What a designed binder needs to hold a CN hydrolase domain

The target is a CN hydrolase domain-containing protein from Bdelloidea, and the sequence shown may be one domain of it. Proteins of this family typically cleave carbon-nitrogen bonds. The binder is a 70-residue minibinder. Everything below, structures and outcomes alike, is computed, and no experiment has confirmed any of it.

Target: MLSLIAVLYAFNLYFIASTANNVTVALLQMLSSNNTKENILIADKYCRQAAQLNADIALMPEMWNIGYLALFPGYNALNEEPVRDWLELAVDRSSSYIAHFRALAIELNMAIGVTYLEKHANGTLPPKNSLTLIDRFGREILHYSKVHTCD
Starting binder: MKIYIVKINDRIKVIILFDEKKKSFQKQRLVVELDDGSWLVIPFVVENDDDDDGDDKIKIFADVFYHSDD

Computed backbone of the complex, before any changes:
């Protein structure tokens, strides 16, 4: 197991080398609402505050676009209505949700780790737990997904 | 909004922007692609170090996971 210091040095040298020698990471510990449009505005506010504190990168909590549904106890496999609503909220990489934070990253001159429930191209497959890292120039420099694990 | 500042070392600082209505910290992660195409996943886990809750001490844990794209 690598030490936390060694991991953070690798992260600093490898990923954020385009920033100065120092790196400030903002962790956005936000509380979601039951409205995905409102969740965009909440994250927008926290990103702006992170930028005012000179963060180089701001990271959203897991699956931020659907936040309240991730906390809903019946959304797993047994309740069709919440599952159907959940699938309707999944986005792809061309969505307005991603576009909002691409524009914001450029405006704030700050990288943003955008998290979301991602559609499969095949609508019958389960959606993915995804993160897209958008740099200060609006470029999507990393896309990472894992299959949402069962309970 | 509460703001916590944690200096990891001389080069890396973490700022936590915390909604006061939240009851606990959530996991967050950063993913880094290495030169060989594999991935390094860094989950940030933030916890209070609170035997007696007299001090709000913040701990950050990270685990490293490699993924190769084979």
């Amino acid at each position: 197991m690598l030490s936390l210091i060694a991991v953070l040095y690798a992260f600093n040298l490898y990923f954020i080398a385009s920033t100065a020698n120092n790196v400030t990471v903002a962790l956005l510990q936000m509380l979601s609402s039951n409205n995905t449009k409102e969740n965009i505005l909440i994250a927008d506010k926290y990103c702006r505050q992170a930028a005012q504190l000179n963060a180089d990168i701001a990271l959203m909590p897991e699956m931020w676009n659907i936040g309240y549904l991730a906390l809903f106890p019946g959304y797993n496999a047994l309740n069709e209505e919440p599952v159907r609503d959940w699938l309707e909220l999944a986005v792809d990489r061309s969505s307005s949700y991603i576009a909002h934070f691409r524009a914001l990253a450029i405006e704030l001159n700050m990288a943003i780790g955008v998290t979301y429930l991602e559609k499969h191209a095949n609508g019958t497959l389960p959606p993915k737990n995804s993160l897209t890292l958008i740099d200060r120039f609006g470029r999507e420099i990393l896309h990472y997904s894992k299959v949402h694990t069962c309970d | 909004m509460k703001i916590y500042i944690v200096k990891i070392n001389d080069r890396i600082k973490v700022i936590i922007l915390f909604d006061e209505k939240k009851k606990s910290f959530q996991k967050q992660r950063l993913v880094v692609e290495l030169d060989d195409g594999s991935w390094l996943v860094i989950p940030f886990v933030v916890e209070n170090d609170d035997d007696d809750d007299g001090d709000d001490k913040i701990k950050i844990f990270a685990d490293v996971f490699y993924h190769s794209d084979d």

The site centers on an exposed target strand, Val23 to Gln29. On one side lies a helix carrying Tyr46, Gln49, Ala50 and Leu53. Around the rest are Phe11 on another helix, the loop at Met30 and Leu31, the stretch from Leu59 to Glu62, and a strand with Leu142 and Tyr144. It is mostly greasy, with polar spots at Gln29, Glu62 and Asn129. In the starting model, the binder's second strand runs alongside target strand 23–29, joined to it by backbone hydrogen bonds. The binder's third and fourth strands cover the neighboring surface. Each candidate below is built on the working design, meaning the best one so far, and compared with it.

1. Per the model, binding after L17I, relative to the working design, moves upward. Position 17 is on the binder's second strand, facing the target helix. Leu17 packs against target Leu28, Tyr46, Gln49 and Ala50. Ile17 keeps the last three, swaps Leu28 for Leu53, and retains the backbone pairing with Leu27 and Gln29. The two side chains are equally greasy and equal in size, so the likely benefit is shape: isoleucine branches close to the backbone, which suits a strand. L17I joins the working design.

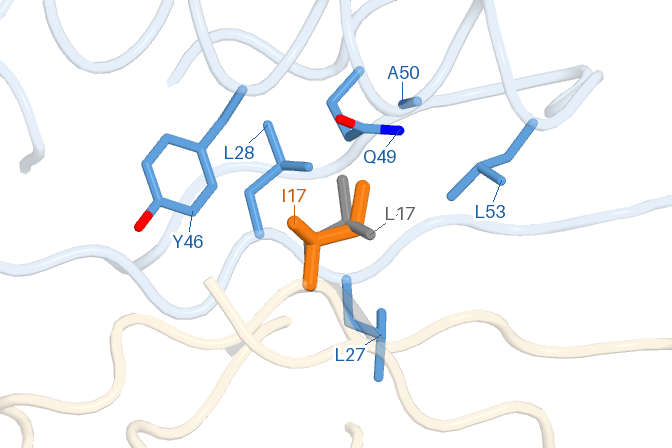
L17I on the binder, with the old side chain in gray, the new one in orange, and target residues Leu27, Leu28, Tyr46, Gln49, Ala50 and Leu53 in blue. The close-ups each come from a single predicted structure, whose polar contacts are dashed; the description keeps to bonds found in a majority of the models.

2. Entry note: the W39L variant of this binder is predicted to bind the target less tightly than the working design. Trp39 sits on the binder's fourth strand and packs on target Tyr144. Leu39 still reaches that tyrosine, but binder Glu33 loses its contact with target Leu142. A plausible reason is that leucine is smaller and not aromatic, so it offers Tyr144 a poorer partner. The working design keeps Trp39.

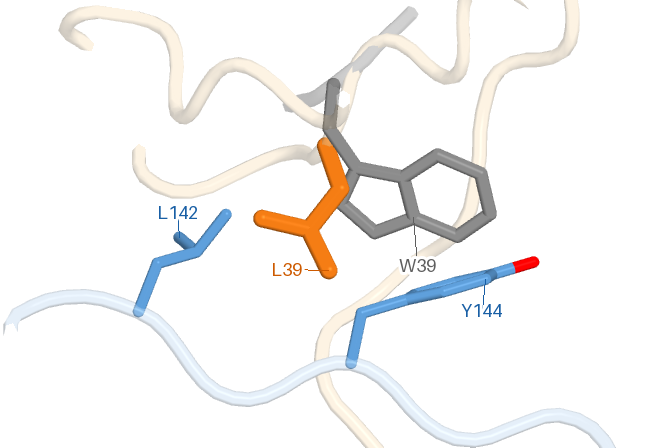
W39L on the binder, with target residues Leu142 and Tyr144.

3. For the F18A variant, binding to the target probably deteriorates. Phe18, at the end of the binder's second strand, lies against target Gln29. Ala18 makes only marginal contact with Gln29 and Tyr46, and the whole binder settles somewhat differently. Some contacts appear, such as Ile17 with target Leu28, while others go, including Ile12 with Leu8 and the Gln28 side chain's hydrogen bond to the backbone of Leu28. The simplest inference is that alanine is too small to replace the phenylalanine's surface. Phe18 stays.

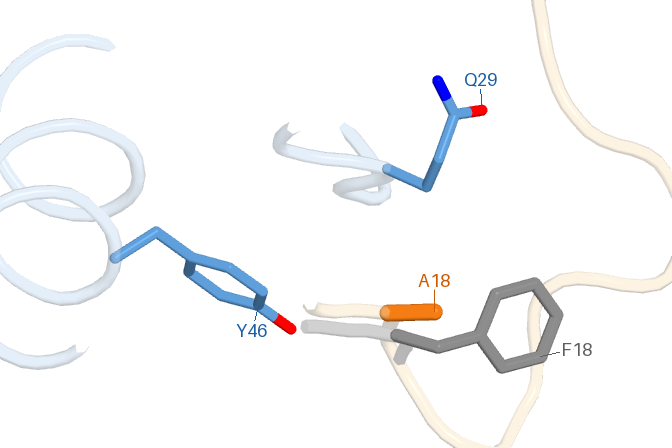
F18A on the binder, with target residues Gln29 and Tyr46.

4. What is modeled in this case is K22Q, and it appears to impair binding to the target. Lys22 is in the loop after the second strand, where it packs along target Gln29, Met30 and Leu31. Gln22 hydrogen-bonds to Gln29 and to the backbone of Met30, but keeps packing only on Leu31. The new polar contacts apparently don't repay the lost packing, perhaps because this patch is largely greasy. The change is dropped and Lys22 remains.

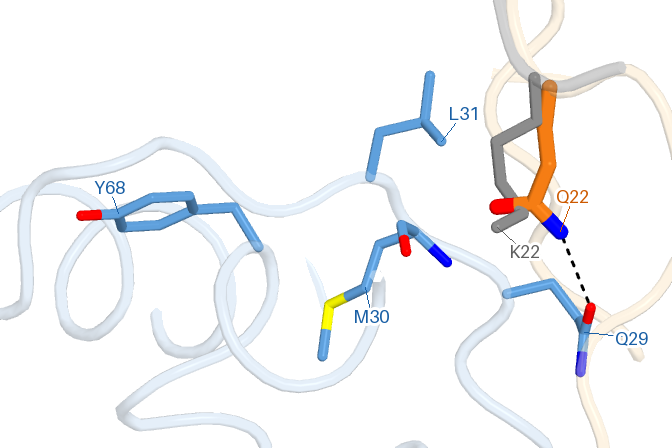
K22Q on the binder, with target residues Gln29, Met30, Leu31 and Tyr68.

5. Adding R11N, Q28N and W39L to the binder should make binding much weaker. In the working design, Arg11 pairs through its backbone with target Val23, Gln28 packs on Leu27 and Met60 and hydrogen-bonds around them, and Trp39 covers Tyr144. With all three changes, the model can't place the binder reliably, so there are no new contacts to read. W39L is already predicted to cost binding by itself, but how the rest of the loss divides is unknown. None of the three is kept.

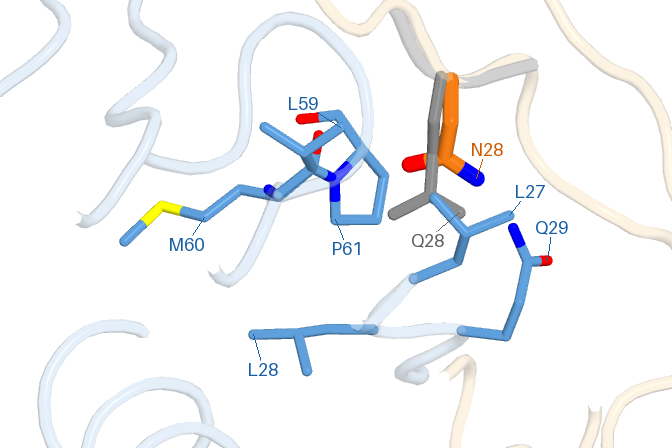
Q28N on the binder, with the variant laid onto the earlier design's pose, near target residues Leu27, Leu28, Gln29, Leu59, Met60 and Pro61.

6. Per the model, binding after R11A, K22D and D35E, relative to the working design, moves sharply downward. Arg11 contributes a backbone pairing with target Val23, Lys22 packs on Gln29, Met30 and Leu31, and Asp35 has no steady contact with the target. The variant's placement is too uncertain to compare contacts. Aspartate at 22 is shorter than lysine and oppositely charged, which may suit the greasy loop poorly, but the group can't be untangled. The working design is unchanged.

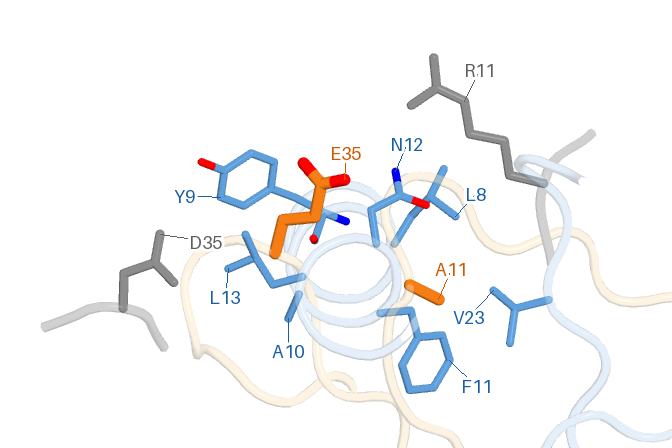
R11A and D35E on the binder, with the variant laid onto the earlier design's pose, near target residues Leu8, Tyr9, Ala10, Phe11, Asn12, Leu13 and Val23.

7. Entry note: the I17V variant of this binder is predicted to bind the target less tightly than the working design. Ile17 packs on target Tyr46, Gln49, Ala50 and Leu53. Val17 holds on to Tyr46 and Gln49 and picks up Leu28, but loses Ala50 and Leu53. The backbone pairing survives, and binder Asp19 gains a hydrogen bond to Tyr46. Valine is also branched but smaller, so it probably fills the space beside the helix less well. Ile17 stays.

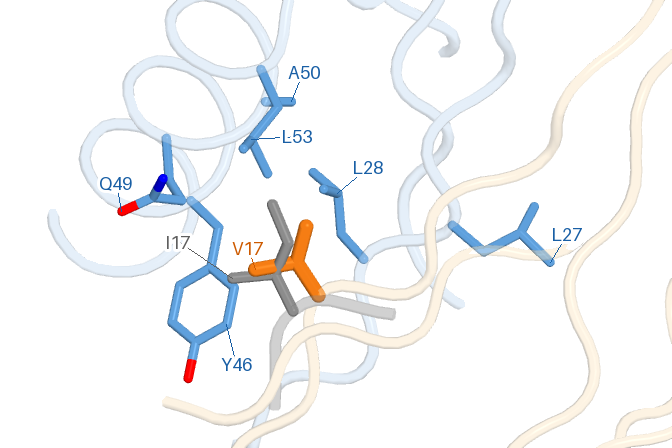
I17V on the binder, with target residues Leu27, Leu28, Tyr46, Gln49, Ala50 and Leu53.

8. For the variant with Q28S, W39V and F44L, binding to the target probably deteriorates badly. Ser28 keeps a hydrogen bond to target Gln29 but loses the bonds to the backbone of Leu28 and Leu59 and the packing on Leu27 and Met60. Val39 no longer holds Tyr144 steadily, and Leu44 keeps Leu27 but not Leu59. Binder Arg29 also loses contact with Asn129 and Tyr144. All three replacements are smaller, which fits the thinner interface, though no single one can be blamed. All are discarded.

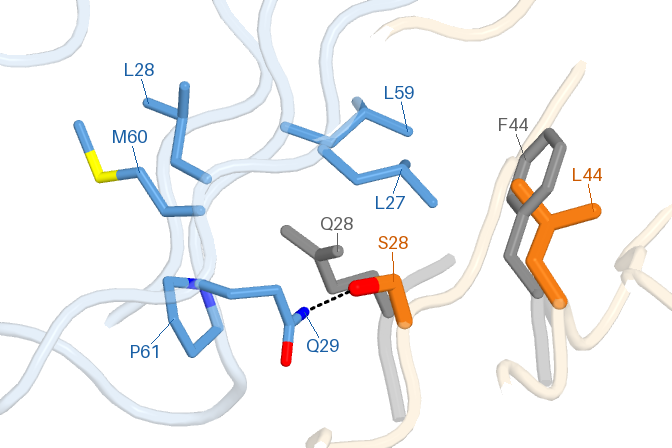
Q28S and F44L on the binder, with target residues Leu27, Leu28, Gln29, Leu59, Met60 and Pro61.

9. What is modeled in this case is V64R, and it appears to impair binding to the target. Val64, in a loop near the binder's far end, packs on target Leu2. Arg64 finds no steady partner. Elsewhere, binder Leu30 trades Phe11 for Val7, and Gln28 loses its hydrogen bond to the backbone of Leu28. The likely reason is that a charged side chain is a poor substitute for a greasy one beside a leucine. Val64 is retained.

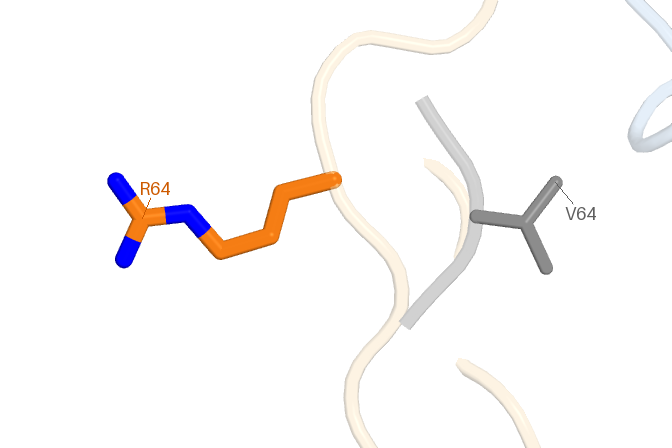
V64R on the binder, with the old binder laid onto the new pose; no target residue is close enough to be drawn.

10. Adding I8D, K13V and V32W to the binder should make binding much weaker. Ile8 only grazes target Leu4. Lys13 pairs through its backbone with Val23 and Val25 and packs on Thr24, while Val32, on the third strand, packs on Ala10 and Phe11. The model gives no dependable arrangement for the variant, so the contacts don't show which change does the damage. The working design carries on without them.

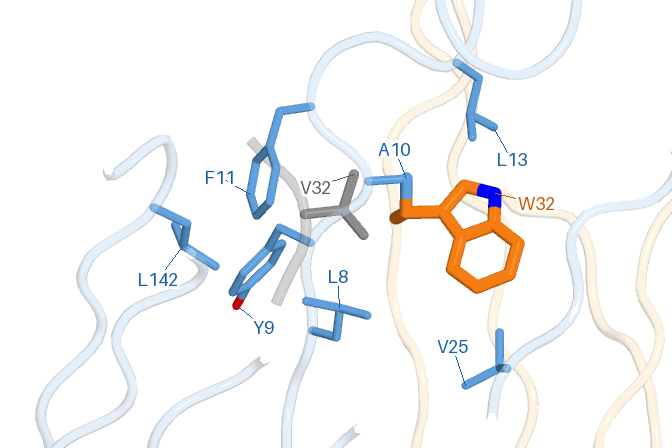
V32W on the binder, with target residues Leu8, Tyr9, Ala10, Phe11, Leu13, Val25 and Leu142.

11. Per the model, binding after R11F, Q28A and E33K, relative to the working design, moves sharply downward. The starting contacts are Arg11's backbone pairing with target Val23, Gln28's hydrogen bonds and packing around Leu27 to Gln29 and Leu59 to Met60, and Glu33's packing on Leu142. Again the predicted placement is unreliable. Alanine can't make side-chain hydrogen bonds, so Q28A may contribute, but nothing here isolates it. All three changes are set aside.

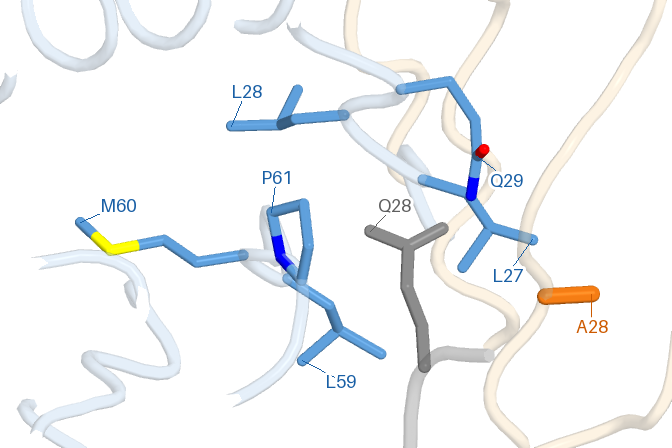
Q28A on the binder, with the variant laid onto the earlier design's pose, near target residues Leu27, Leu28, Gln29, Leu59, Met60 and Pro61.

12. Entry note: the variant of this binder with Q28N, R29L and V32I is predicted to bind the target less tightly than the working design. Asn28 keeps most of the hydrogen bonding, gaining the backbone of Met60 while losing that of Leu28. Arg29 starts with a salt bridge to target Glu62, hydrogen bonds at Asn129 and packing on Tyr144; Leu29 makes only glancing contacts. Ile32 still reaches Phe11 and exchanges Ala10 for Val7. The lost charge pairing at 29 is a reasonable suspect, but the changes came together. None is adopted.

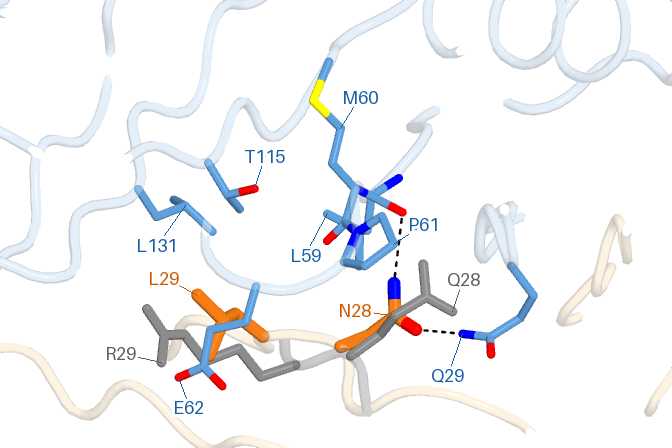
Q28N and R29L on the binder, with target residues Gln29, Leu59, Met60, Pro61, Glu62, Thr115 and Leu131.

13. For the R29P variant, binding to the target probably deteriorates. Here position 29, on the third strand, changes alone. Pro29 gives up the salt bridge with target Glu62 and the contacts with Asn129 and Tyr144, and packs on Thr115 and Leu131 instead. The pose shifts: binder Lys27 now pairs through its backbone with Glu62, and Trp39 moves from Tyr144 to Leu142. Proline has no charge to offer Glu62, which probably explains part of the loss. Arg29 stays.

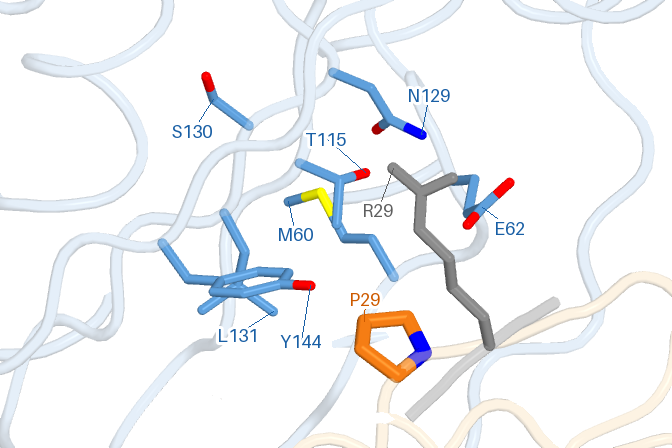
R29P on the binder, with target residues Met60, Glu62, Thr115, Asn129, Ser130, Leu131 and Tyr144.

14. What is modeled in this case is Q26I, and it appears to impair binding to the target severely. Gln26 sits in the loop leading into the third strand, where its backbone hydrogen-bonds to target Gln29 and its side chain packs on Pro61. With Ile26, the binder no longer has a trustworthy position on the target. The earlier contacts don't really explain so large an effect, since isoleucine could in principle pack on a proline too. Gln26 is kept.

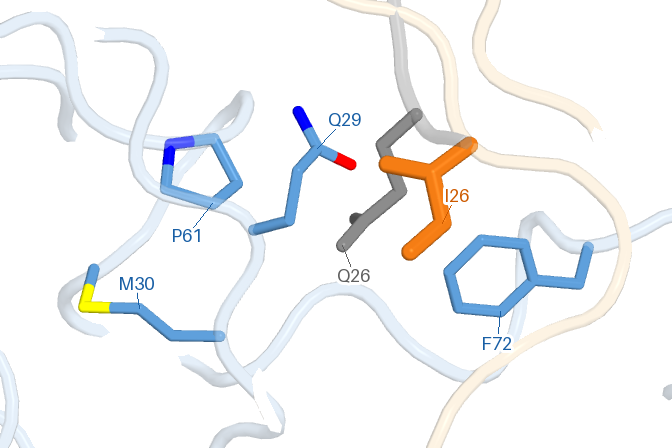
Q26I on the binder, with target residues Gln29, Met30, Pro61 and Phe72.

15. Adding K22L, Q28N and S68K to the binder should make binding tighter. Leu22 packs on the same target residues as Lys22: Gln29, Met30 and Leu31. Asn28 gives up packing on Met60 but gains a hydrogen bond to its backbone, keeping those to Gln29 and to the backbone of Leu28 and Leu59. Position 68 has no steady contact before or after. A greasy leucine plausibly suits Met30 and Leu31, but the gain belongs to the group. All three changes enter the working design.

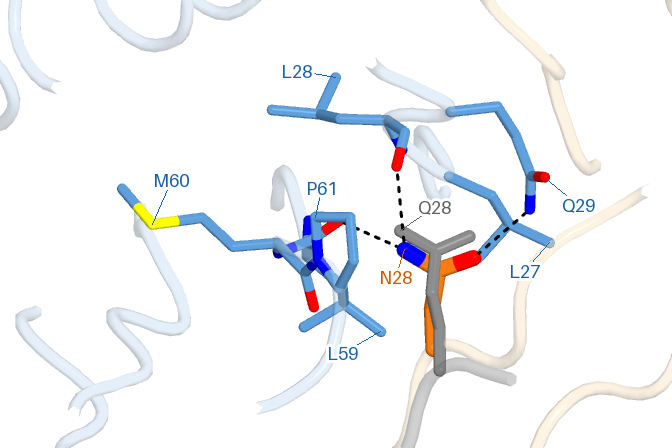
Q28N on the binder, with target residues Leu27, Leu28, Gln29, Leu59, Met60 and Pro61.

16. Per the model, binding after H67Q, relative to the working design, moves neither up nor down. His67, on the binder's last strand, packs on target Tyr144 and hydrogen-bonds to it. Gln67 does both as well, which likely explains the level result: both side chains are polar and able to hydrogen-bond. A few greasy contacts elsewhere disappear, such as Leu30 with Ala10, without visible cost. The working design keeps His67.

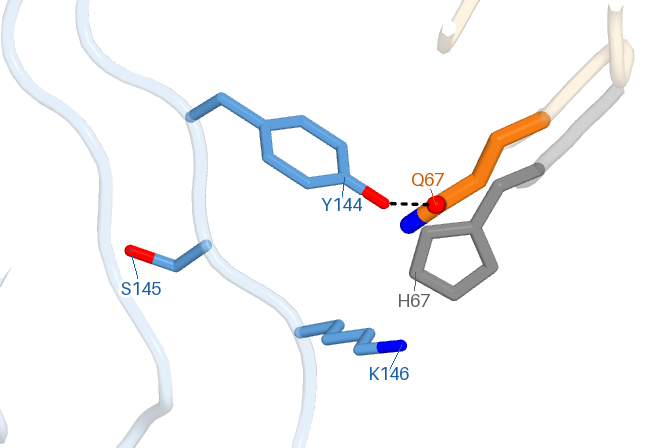
H67Q on the binder, with target residues Tyr144, Ser145 and Lys146.

17. Entry note: the R11E variant of this binder is predicted to bind the target about as tightly as the working design. Arg11 packs on target Leu8, and Glu11 packs on Ile5 instead. The backbone pairing with Val23 is there in both cases. Since the backbone makes that bond, reversing the side chain's charge probably matters little. With no predicted gain, Arg11 remains.

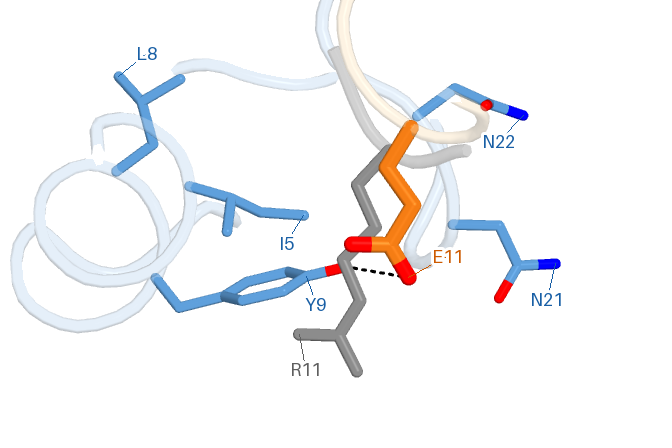
R11E on the binder, with target residues Ile5, Leu8, Tyr9, Asn21 and Asn22.

18. For the K27T variant, binding to the target probably improves. Position 27 is in the loop just before the third strand, and both Lys27 and Thr27 merely graze target Pro61 and Glu62. The other listed differences are losses: Arg29 with Tyr144, Leu30 with Ala10, and Phe44 with Val7. The contacts therefore don't explain the gain, and it is best treated as an unexplained prediction. K27T is carried forward.

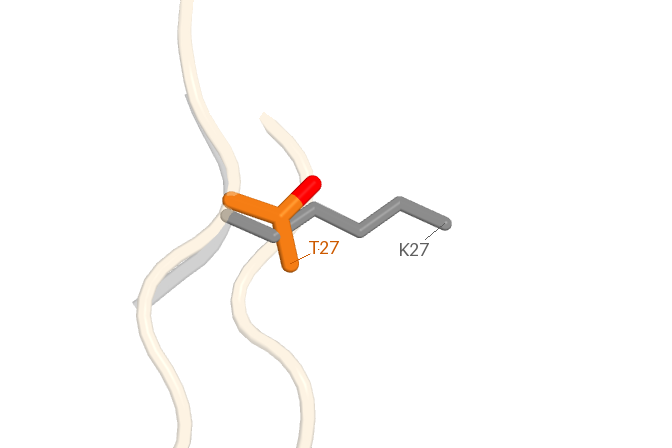
K27T on the binder; no target residue is close enough to be drawn.

The best design overall carries L17I, K22L, K27T, Q28N and S68K, and is predicted to bind far more tightly than the starting binder.

Final binder: MKIYIVKINDRIKVIIIFDEKLKSFQTNRLVVELDDGSWLVIPFVVENDDDDDGDDKIKIFADVFYHKDD

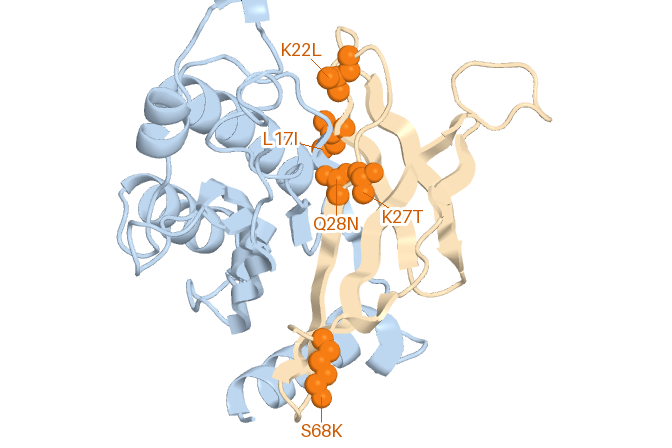
The whole final complex, with the target in pale blue, the binder in pale orange, and the side chains that differ from the start as orange spheres.

So what does this target want? First, a binder strand paired with target residues 23–29; here binder residues 11 to 19 supply the backbone hydrogen bonds. Beside the helix at Tyr46 to Leu53, the predictions favor isoleucine at 17 over both leucine and valine. Position 18 needs bulk, with phenylalanine favored over alanine. At 22, a side chain that packs on Met30 and Leu31 looks better than glutamine, though leucine was only tried alongside other changes.

Position 28 seems to want a side chain that hydrogen-bonds to the target's backbone. Asparagine is in the best design but also in two weaker groups, while serine and alanine appear only in weaker ones. At 39, tryptophan is favored over leucine against Tyr144. Gln26 and Val64 are also best left alone, given what isoleucine and arginine do there.

Arginine at 29 is favored over proline, but its role is less certain: the final model no longer shows the salt bridge to Glu62, only a like charge near Lys146. Position 67 accepts glutamine, and position 11 accepts glutamate. The predictions advise against trimming large side chains at the interface, placing charge beside greasy target residues, and assuming that a new hydrogen bond repays lost packing.